# Mutating a minibinder against a CarD-like protein

The binder covers a mostly helical surface of a CarD-like/TRCF RNAP-interacting domain-containing protein from Intestinimonas. The site combines aromatic and aliphatic side chains with several charged groups and a glutamine-rich stretch. All structures and binding effects described here come from computation rather than experiment.

Target sequence: MYQVGERIIYGGSGVCEVRAVGPLESVGGDRLYYTLVPLYGSGVIYAPVDGPVFHRPLLTPQELHGLLEQFSEIPAEPLVEHSLTALKDHYVSVLKSHDCQALVGLIKGAYEKSQRAIQHGKHPGALDQRYLKSAQDLLHGEIAAVLGIPLDEVPAYIRSIAEKGLK

The 76-residue starting binder: MGAVQRAIRRVKRASRRVARKLIFAMGVGVSPDDPEFMRNDRRLQRLFPILAALWAERRRMRRAAGLPPVDDDADD

The predicted pose of the binder on its target:
Amino acid sequence: MYQVGERIIYGGSGVCEVRAVGPLESVGGDRLYYTLVPLYGSGVIYAPVDGPVFHRPLLTPQELHGLLEQFSEIPAEPLVEHSLTALKDHYVSVLKSHDCQALVGLIKGAYEKSQRAIQHGKHPGALDQRYLKSAQDLLHGEIAAVLGIPLDEVPAYIRSIAEKGLK
Amino acid sequence: MGAVQRAIRRVKRASRRVARKLIFAMGVGVSPDDPEFMRNDRRLQRLFPILAALWAERRRMRRAAGLPPVDDDADD
């Protein structure tokens, strides 16, 4: 059970801070709720402790540094789905996994797919551009929260560690 | 035909080298206004038409020789 002040990933809301843990008077009964406040948004979320929505603690600094040290070696995911429905379902599935290595592979793969379209005189797909942005937002949001730095400093930080492995 | 195929492989190798740098930068989330990103993007924009012209030349030569068509991306 998460503690007050702890930061977690909570479903599509991304990084949230636990503000309170306890029963809700307005709901009644014994069920416990987290009161979650998103770091990069507004509003409040009342999440059942035993609910079905995905959640996990943030990466530890050690886990984050491990990810960044192998950043250049994470392969671009081949995006082979031919229908827009299957492609969208795949993107949504990867985003919902909240697996940072998978998110990096997805960003690289979506960009590579868009570049291949341009190479053959076509336009980048709107889904690829949309989900590339969503994956970047999730990844950078967590990294910023782990490090306690502004979102706009995240790219420079990633580069400072990951660039060593590029060559 | 051999010369065109060798040129395709050479241009594809150069394109992949530049693309790898751009893919890394995109994974990192570098601004599109970053000078190195812009330089590499311009380099790739110059390479793409060269590759397209080589693919067209290969298609023309294969047709003239009575050979079946080849997917543009078939070579390594």
């Amino acid at each position: 059970m998460y503690q007050v002040g702890e930061r977690i990933i909570y479903g599509g809301s991304g990084v949230c801070e636990v503000r309170a843990v306890g029963p809700l008077e307005s709901v009644g009964g014994d069920r416990l709720y987290y009161t979650l406040v998103p770091l990069y948004g507004s509003g409040v979320i009342y999440a059942p402790v035993d609910g079905p929505v995905f959640h996990r603690p943030l990466l530890t600094p050690q886990e984050l540094h491990g990810l960044l040290e192998q950043f250049s070696e994470i392969p671009a995911e081949p995006l082979v789905e031919h229908s827009l429905t299957a492609l969208k379902d795949h993107y949504v599935s990867v985003l919902k996994s909240h697996d940072c290595q998978a998110l990096v592979g997805l960003i690289k793969g979506a960009y590579e797919k868009s570049q291949r379209a341009i190479q053959h005189g076509k336009h980048p797909g709107a889904l690829d551009q949309r989900y590339l942005k969503s994956a970047q937002d999730l990844l950078h949001g967590e990294i910023a929260a782990v490090l306690g730095i502004p979102l706009d400093e995240v790219p420079a930080y990633i580069r400072s560690i990951a660039e060593k492995g590029l060559k | 035909m051999g010369a065109v195929q060798r040129a395709i492989r050479r241009v594809k190798r150069a394109s992949r080298r530049v693309a790898r740098k751009l893919i890394f930068a995109m994974g990192v989330g570098v601004s599109p206004d970053d000078p190195e990103f812009m330089r590499n993007d311009r380099r790739l924009q110059r390479l793409f038409p060269i590759l397209a012209a080589l693919w067209a030349e290969r298609r023309r030569m294969r047709r003239a020789a009575g050979l079946p068509p080849v997917d543009d991306d078939a070579d390594d």

Each trial makes one mutation in the working design, meaning the best variant so far, and is judged against it.

## Trial 1: A19L

Binder A19, in helix 1, makes no steady contact with the target. With leucine here, predicted affinity is much higher, and A19L enters the working design. L19 rests against target Q115, so the longer side chain probably bridges a gap that a methyl group cannot.

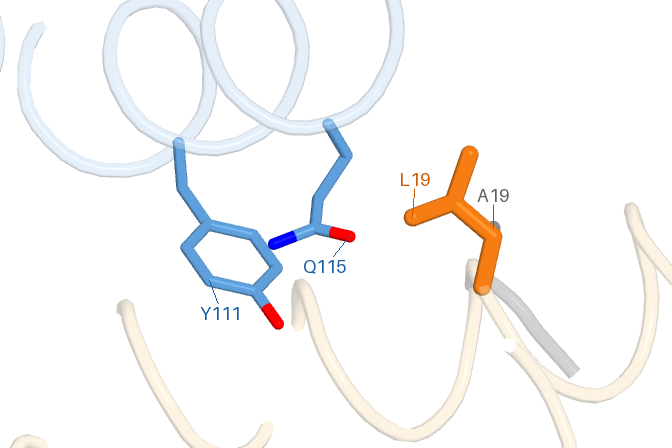
A19L beside target Y111 and Q115, with the old side chain gray, the new one orange and target residues blue. In every panel, a dashed line is a polar contact in that particular model; a bond that most other predictions lack is treated as absent in the text.

## Trial 2: F24Y

Binder F24, in helix 1, lies against target F71, S72, A162, E163 and L166. Tyrosine leaves computed binding about the same, so F24 stays. Y24 still meets F71, S72 and E163, though not A162 or L166, suggesting that the shared aromatic ring supplies most of what matters.

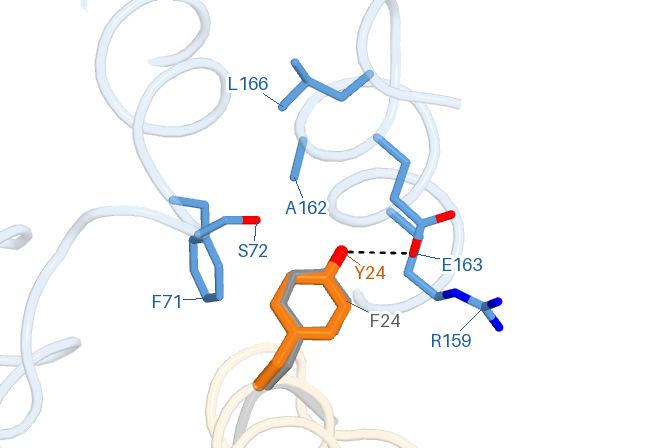
F24Y among target F71, S72, R159, A162, E163 and L166.

## Trial 3: F24G

Glycine removes that same ring from the patch around target F71 and A162. The variant is predicted to bind far more weakly and is set aside. G24 has no steady contact, and binder V28 also loses target P155. Lost packing is a likely cause, and glycine may loosen the helix too.

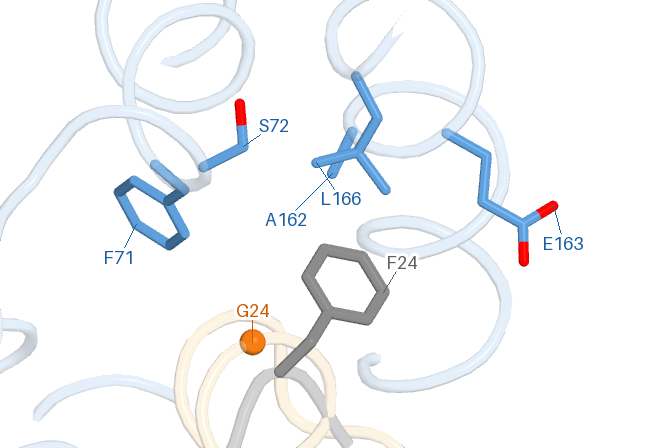
F24G with target F71, S72, A162, E163 and L166.

## Trial 4: V30D

Binder V30, in the loop after helix 1, only grazes target P155 and R159. Computed binding goes down sharply with aspartate, and valine is kept. The variant has no reliable placement on the target. One possibility is that burying a carboxylate beside proline costs more than attraction to R159 repays.

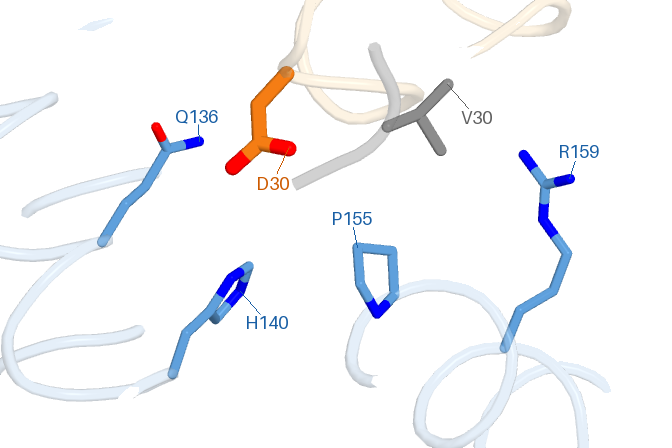
V30D, overlaid on the working design's pose, near target Q136, H140, P155 and R159.

## Trial 5: G27Y

Binder G27, in helix 1, lightly touches target F71, I107, K108 and H140. The tyrosine variant is predicted to bind much worse and is dropped. Its position on the target is uncertain, but a large ring probably cannot fit where the helix approaches so closely.

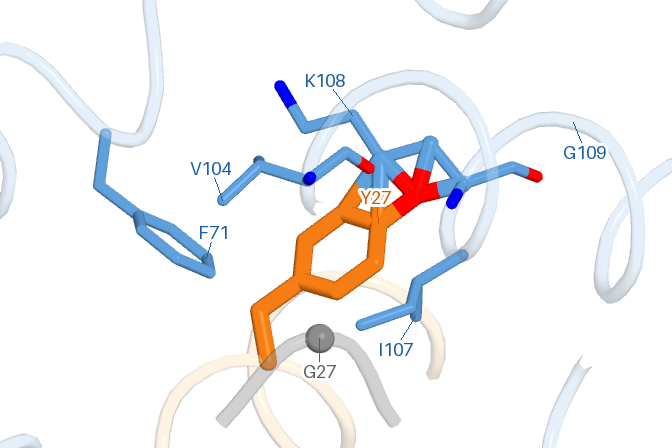
G27Y with target F71, V104, I107, K108 and G109.

## Trial 6: L44G

Binder L44, in helix 2, just brushes target Q115. Predicted affinity is far lower with glycine, so leucine remains. No dependable bound arrangement emerges, and so slight a contact hardly explains the loss. Leucine may instead support the binder's own fold, which flexible glycine would weaken.

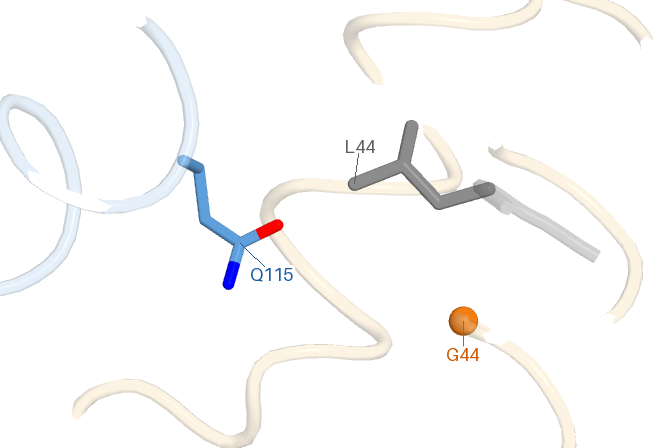
L44G, overlaid on the working design's pose, beside target Q115.

## Trial 7: F48L

Further along helix 2, binder F48 sits against target I118 and Q119. With leucine, computed binding goes down a long way, and F48 is retained. L48 reaches Q119 but loses I118, which suggests that hydrophobicity is not enough without a ring broad enough to cover both.

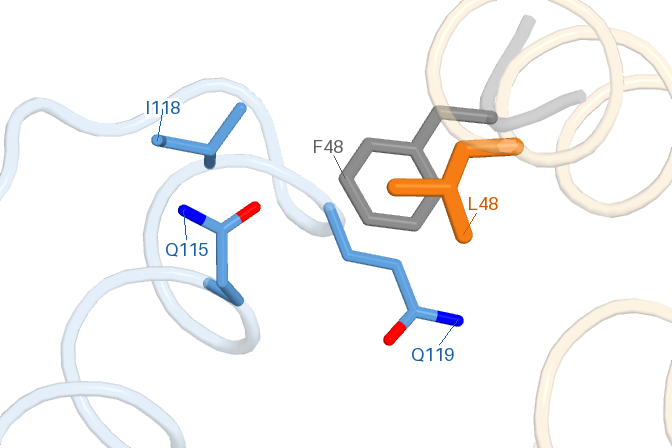
F48L facing target Q115, I118 and Q119.

## Trial 8: G27A

Alanine adds a methyl group at binder G27, which skims target F71, I107, K108 and H140. This variant is predicted to bind more tightly and becomes the working design. A27 nestles against F71 and K108. The space apparently admits a methyl but not a tyrosine ring, and alanine may also steady the helix.

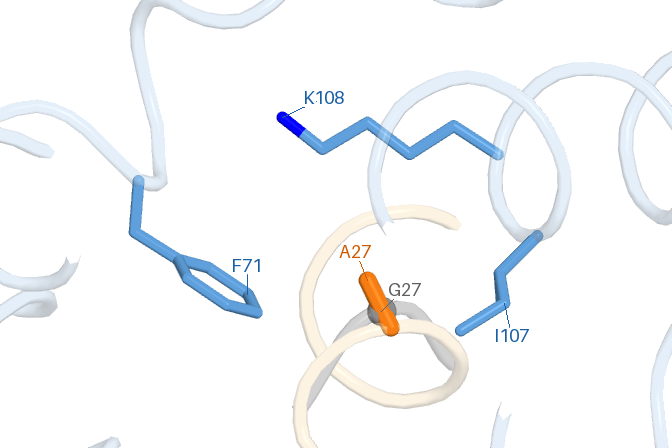
G27A beside target F71, I107 and K108.

## Trial 9: F24R

Arginine replaces binder F24, whose ring contacts target F71, S72, A162, E163 and L166. Predicted affinity is much lower, and the mutation is rejected. The complex cannot be modelled with confidence. Although E163 offers an opposite charge, the three substitutions together suggest that this largely nonpolar patch prefers an aromatic ring.

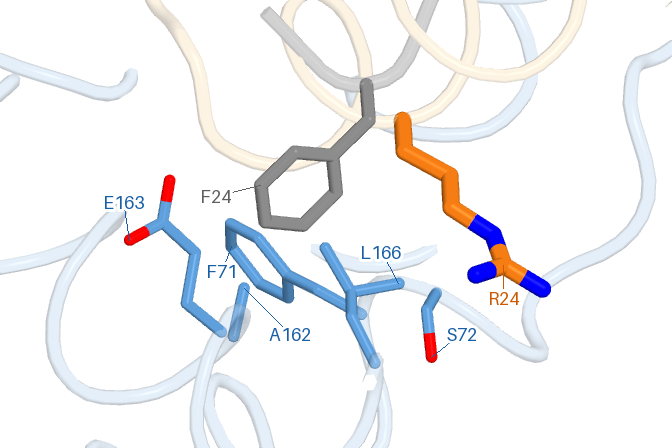
F24R among target F71, S72, A162, E163 and L166.

## Trial 10: L19Q

Binder L19 leans on target Q115, and glutamine puts a polar side chain of similar size in its place. Computed binding goes down, so leucine stays. Q19 makes only glancing contact with Q115. As alanine also falls short, this position seems to need both reach and nonpolar bulk.

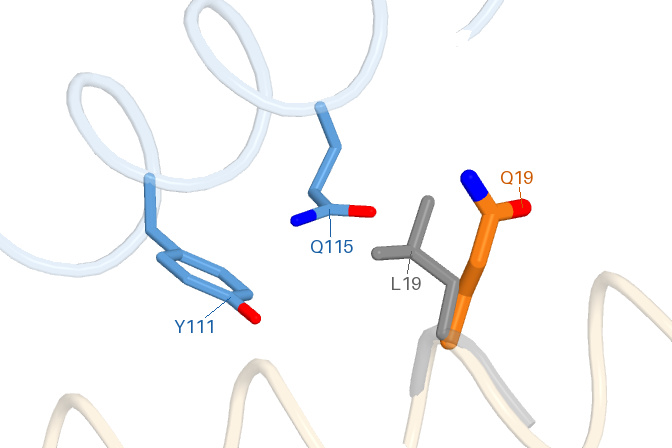
L19Q next to target Y111 and Q115.

## Trial 11: V28W

Binder V28, at the end of helix 1, contacts target F71, P155 and I158, while its backbone hydrogen-bonds to H140. The tryptophan variant is predicted to bind far worse, and valine is kept.

W28 retains F71, I158 and the hydrogen bond, but trades P155 for target R159, A162 and E163. Binder F24 loses A162 and E163 and picks up target K108. A salt bridge forms between binder E36 and target R159, while one between binder D73 and target R116 disappears. The large indole probably crowds F24 out of place, so its new contacts come at a neighbor's expense.

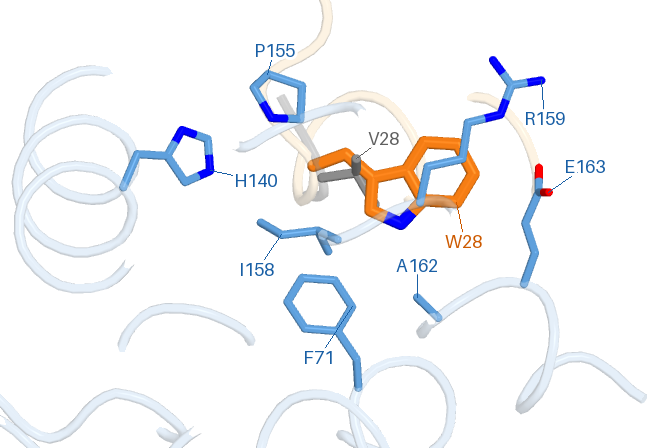
V28W with target F71, H140, P155, I158, R159, A162 and E163.

## Trial 12: D34Q

Binder loop residue D34 forms a salt bridge with target R159 in the starting design, though the two scarcely meet in the working design. With glutamine, predicted affinity is far lower, and D34 remains. The variant finds no convincing bound position. Losing charge attraction or disturbing the loop could contribute, but the contacts do not settle it.

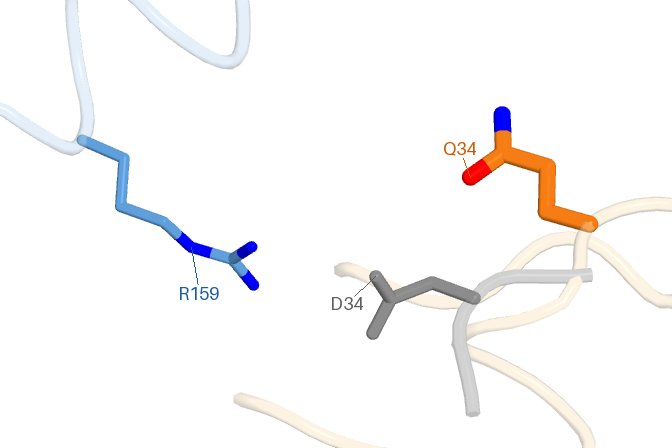
D34Q, overlaid on the working design's pose, near target R159.

## Trial 13: R39F

Binder R39, in helix 2, has no lasting contact with the target. Computed binding goes down steeply with phenylalanine, so arginine is retained. The modelled complex is unreliable, and interface contacts offer no explanation. The effect may arise within the binder itself.

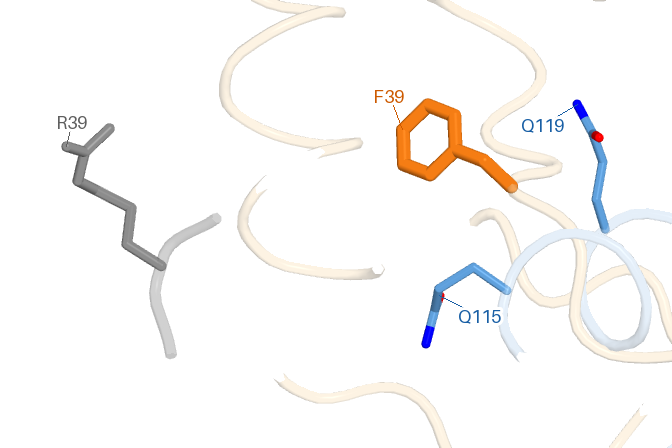
R39F, overlaid on the working design's pose, with target Q115 and Q119.

## Trial 14: A52R

Binder A52, also in helix 2, makes no steady target contact. The arginine variant is predicted to bind better, and A52R joins A19L and G27A in the working design.

R52 hydrogen-bonds to the backbone of target I118 and Q119 and lies along Q119, H120 and G121. Elsewhere, binder L51 gains contact with Q119, and binder F24 exchanges target E163 for R159. Backbone carbonyls are exposed at the end of a helix, which probably makes this spot suit a long, positively charged hydrogen-bond donor.

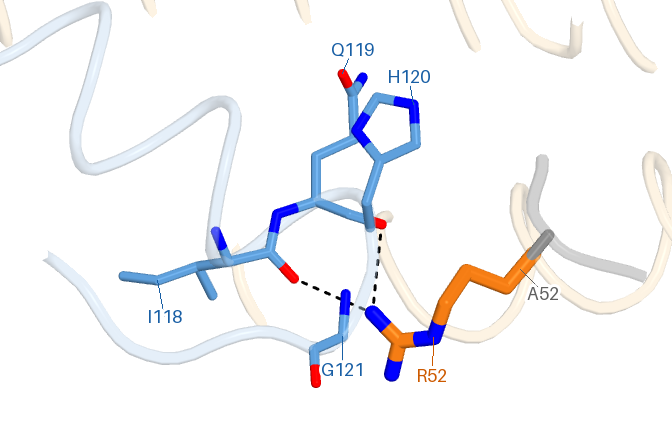
A52R alongside target I118, Q119, H120 and G121.

## Trial 15: G29Y

Binder G29 begins the loop after helix 1 and grazes target H140 and P155. With tyrosine, the design is predicted to bind much more weakly, so glycine stays. No trustworthy placement is found. The turn may need backbone angles that favor glycine, or it may lack room for a ring.

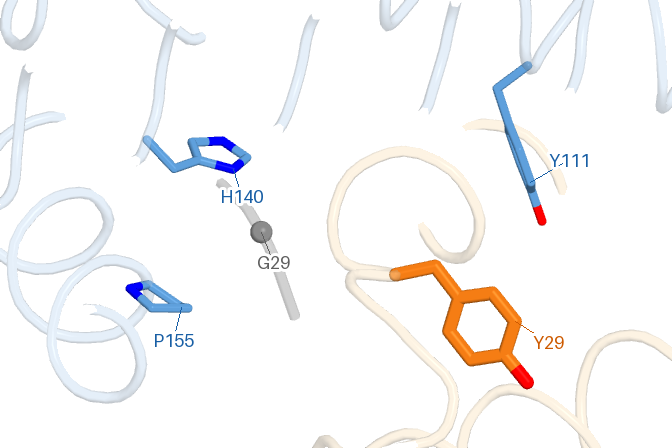
G29Y, overlaid on the working design's pose, near target Y111, H140 and P155.

## Trial 16: M26L

Binder M26, in helix 1, touches target Y111 and L132 and makes a backbone hydrogen bond to Q136. Predicted affinity is essentially unchanged with leucine, and the working design keeps methionine. L26 preserves the Y111 contact and the hydrogen bond, suggesting that the lost L132 contact contributes little.

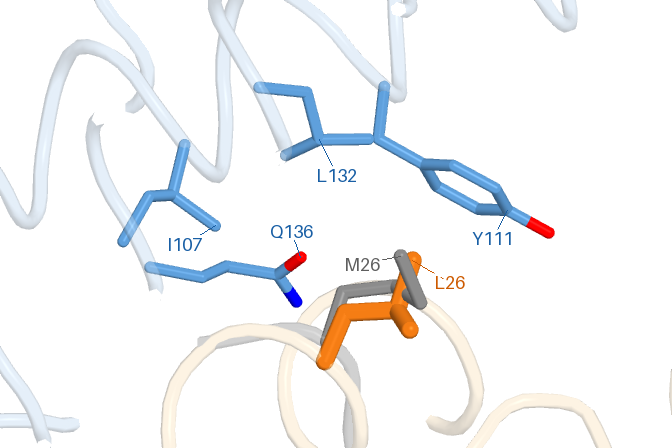
M26L among target I107, Y111, L132 and Q136.

## Trial 17: F48Y

Tyrosine adds a hydroxyl to binder F48, the ring covering target I118 and Q119. Computed binding holds about level, and F48 stays. Y48 keeps both contacts and adds a hydrogen bond to target Q115. That bond may only repay the cost of taking the hydroxyl out of water.

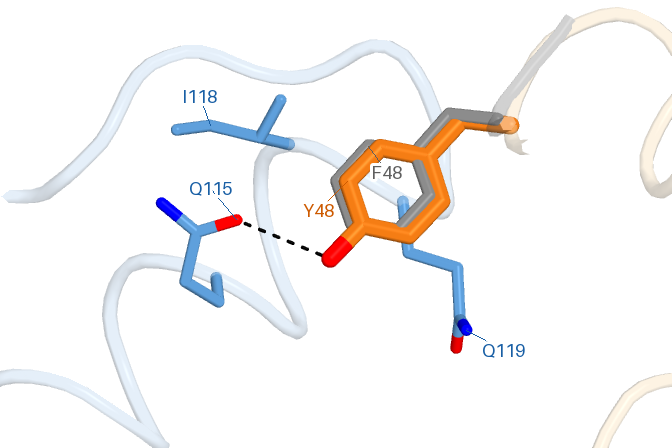
F48Y facing target Q115, I118 and Q119.

## The final design

The best design carries A19L, G27A and A52R. It is predicted to bind far better than the start, and its interface is modelled with confidence.

Final sequence: MGAVQRAIRRVKRASRRVLRKLIFAMAVGVSPDDPEFMRNDRRLQRLFPILRALWAERRRMRRAAGLPPVDDDADD

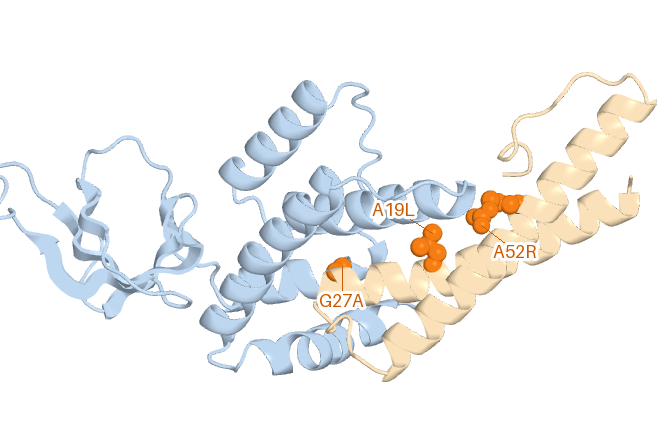
The whole final complex, with the target pale blue, the binder pale orange and the side chains that differ from the start as orange spheres.

## What this target wants from a binder

On binder helix 1, the predictions favor leucine at 19 against target Y111 and Q115, an aromatic ring at 24, alanine at 27 against target F71 and K108, and compact valine at 28. Methionine and leucine serve about equally at 26. Binder L22 and I23 also contact target Y111, but are untested.

On helix 2, they favor phenylalanine or tyrosine at 48 over target I118 and Q119, and arginine at 52 to reach the backbone of those residues.

The predictions argue against large rings at binder positions 27, 28 and 29, and against removing the rings at 24 and 48. They also favor keeping binder V30, D34, R39 and L44, since a residue with little target contact is not necessarily free to change.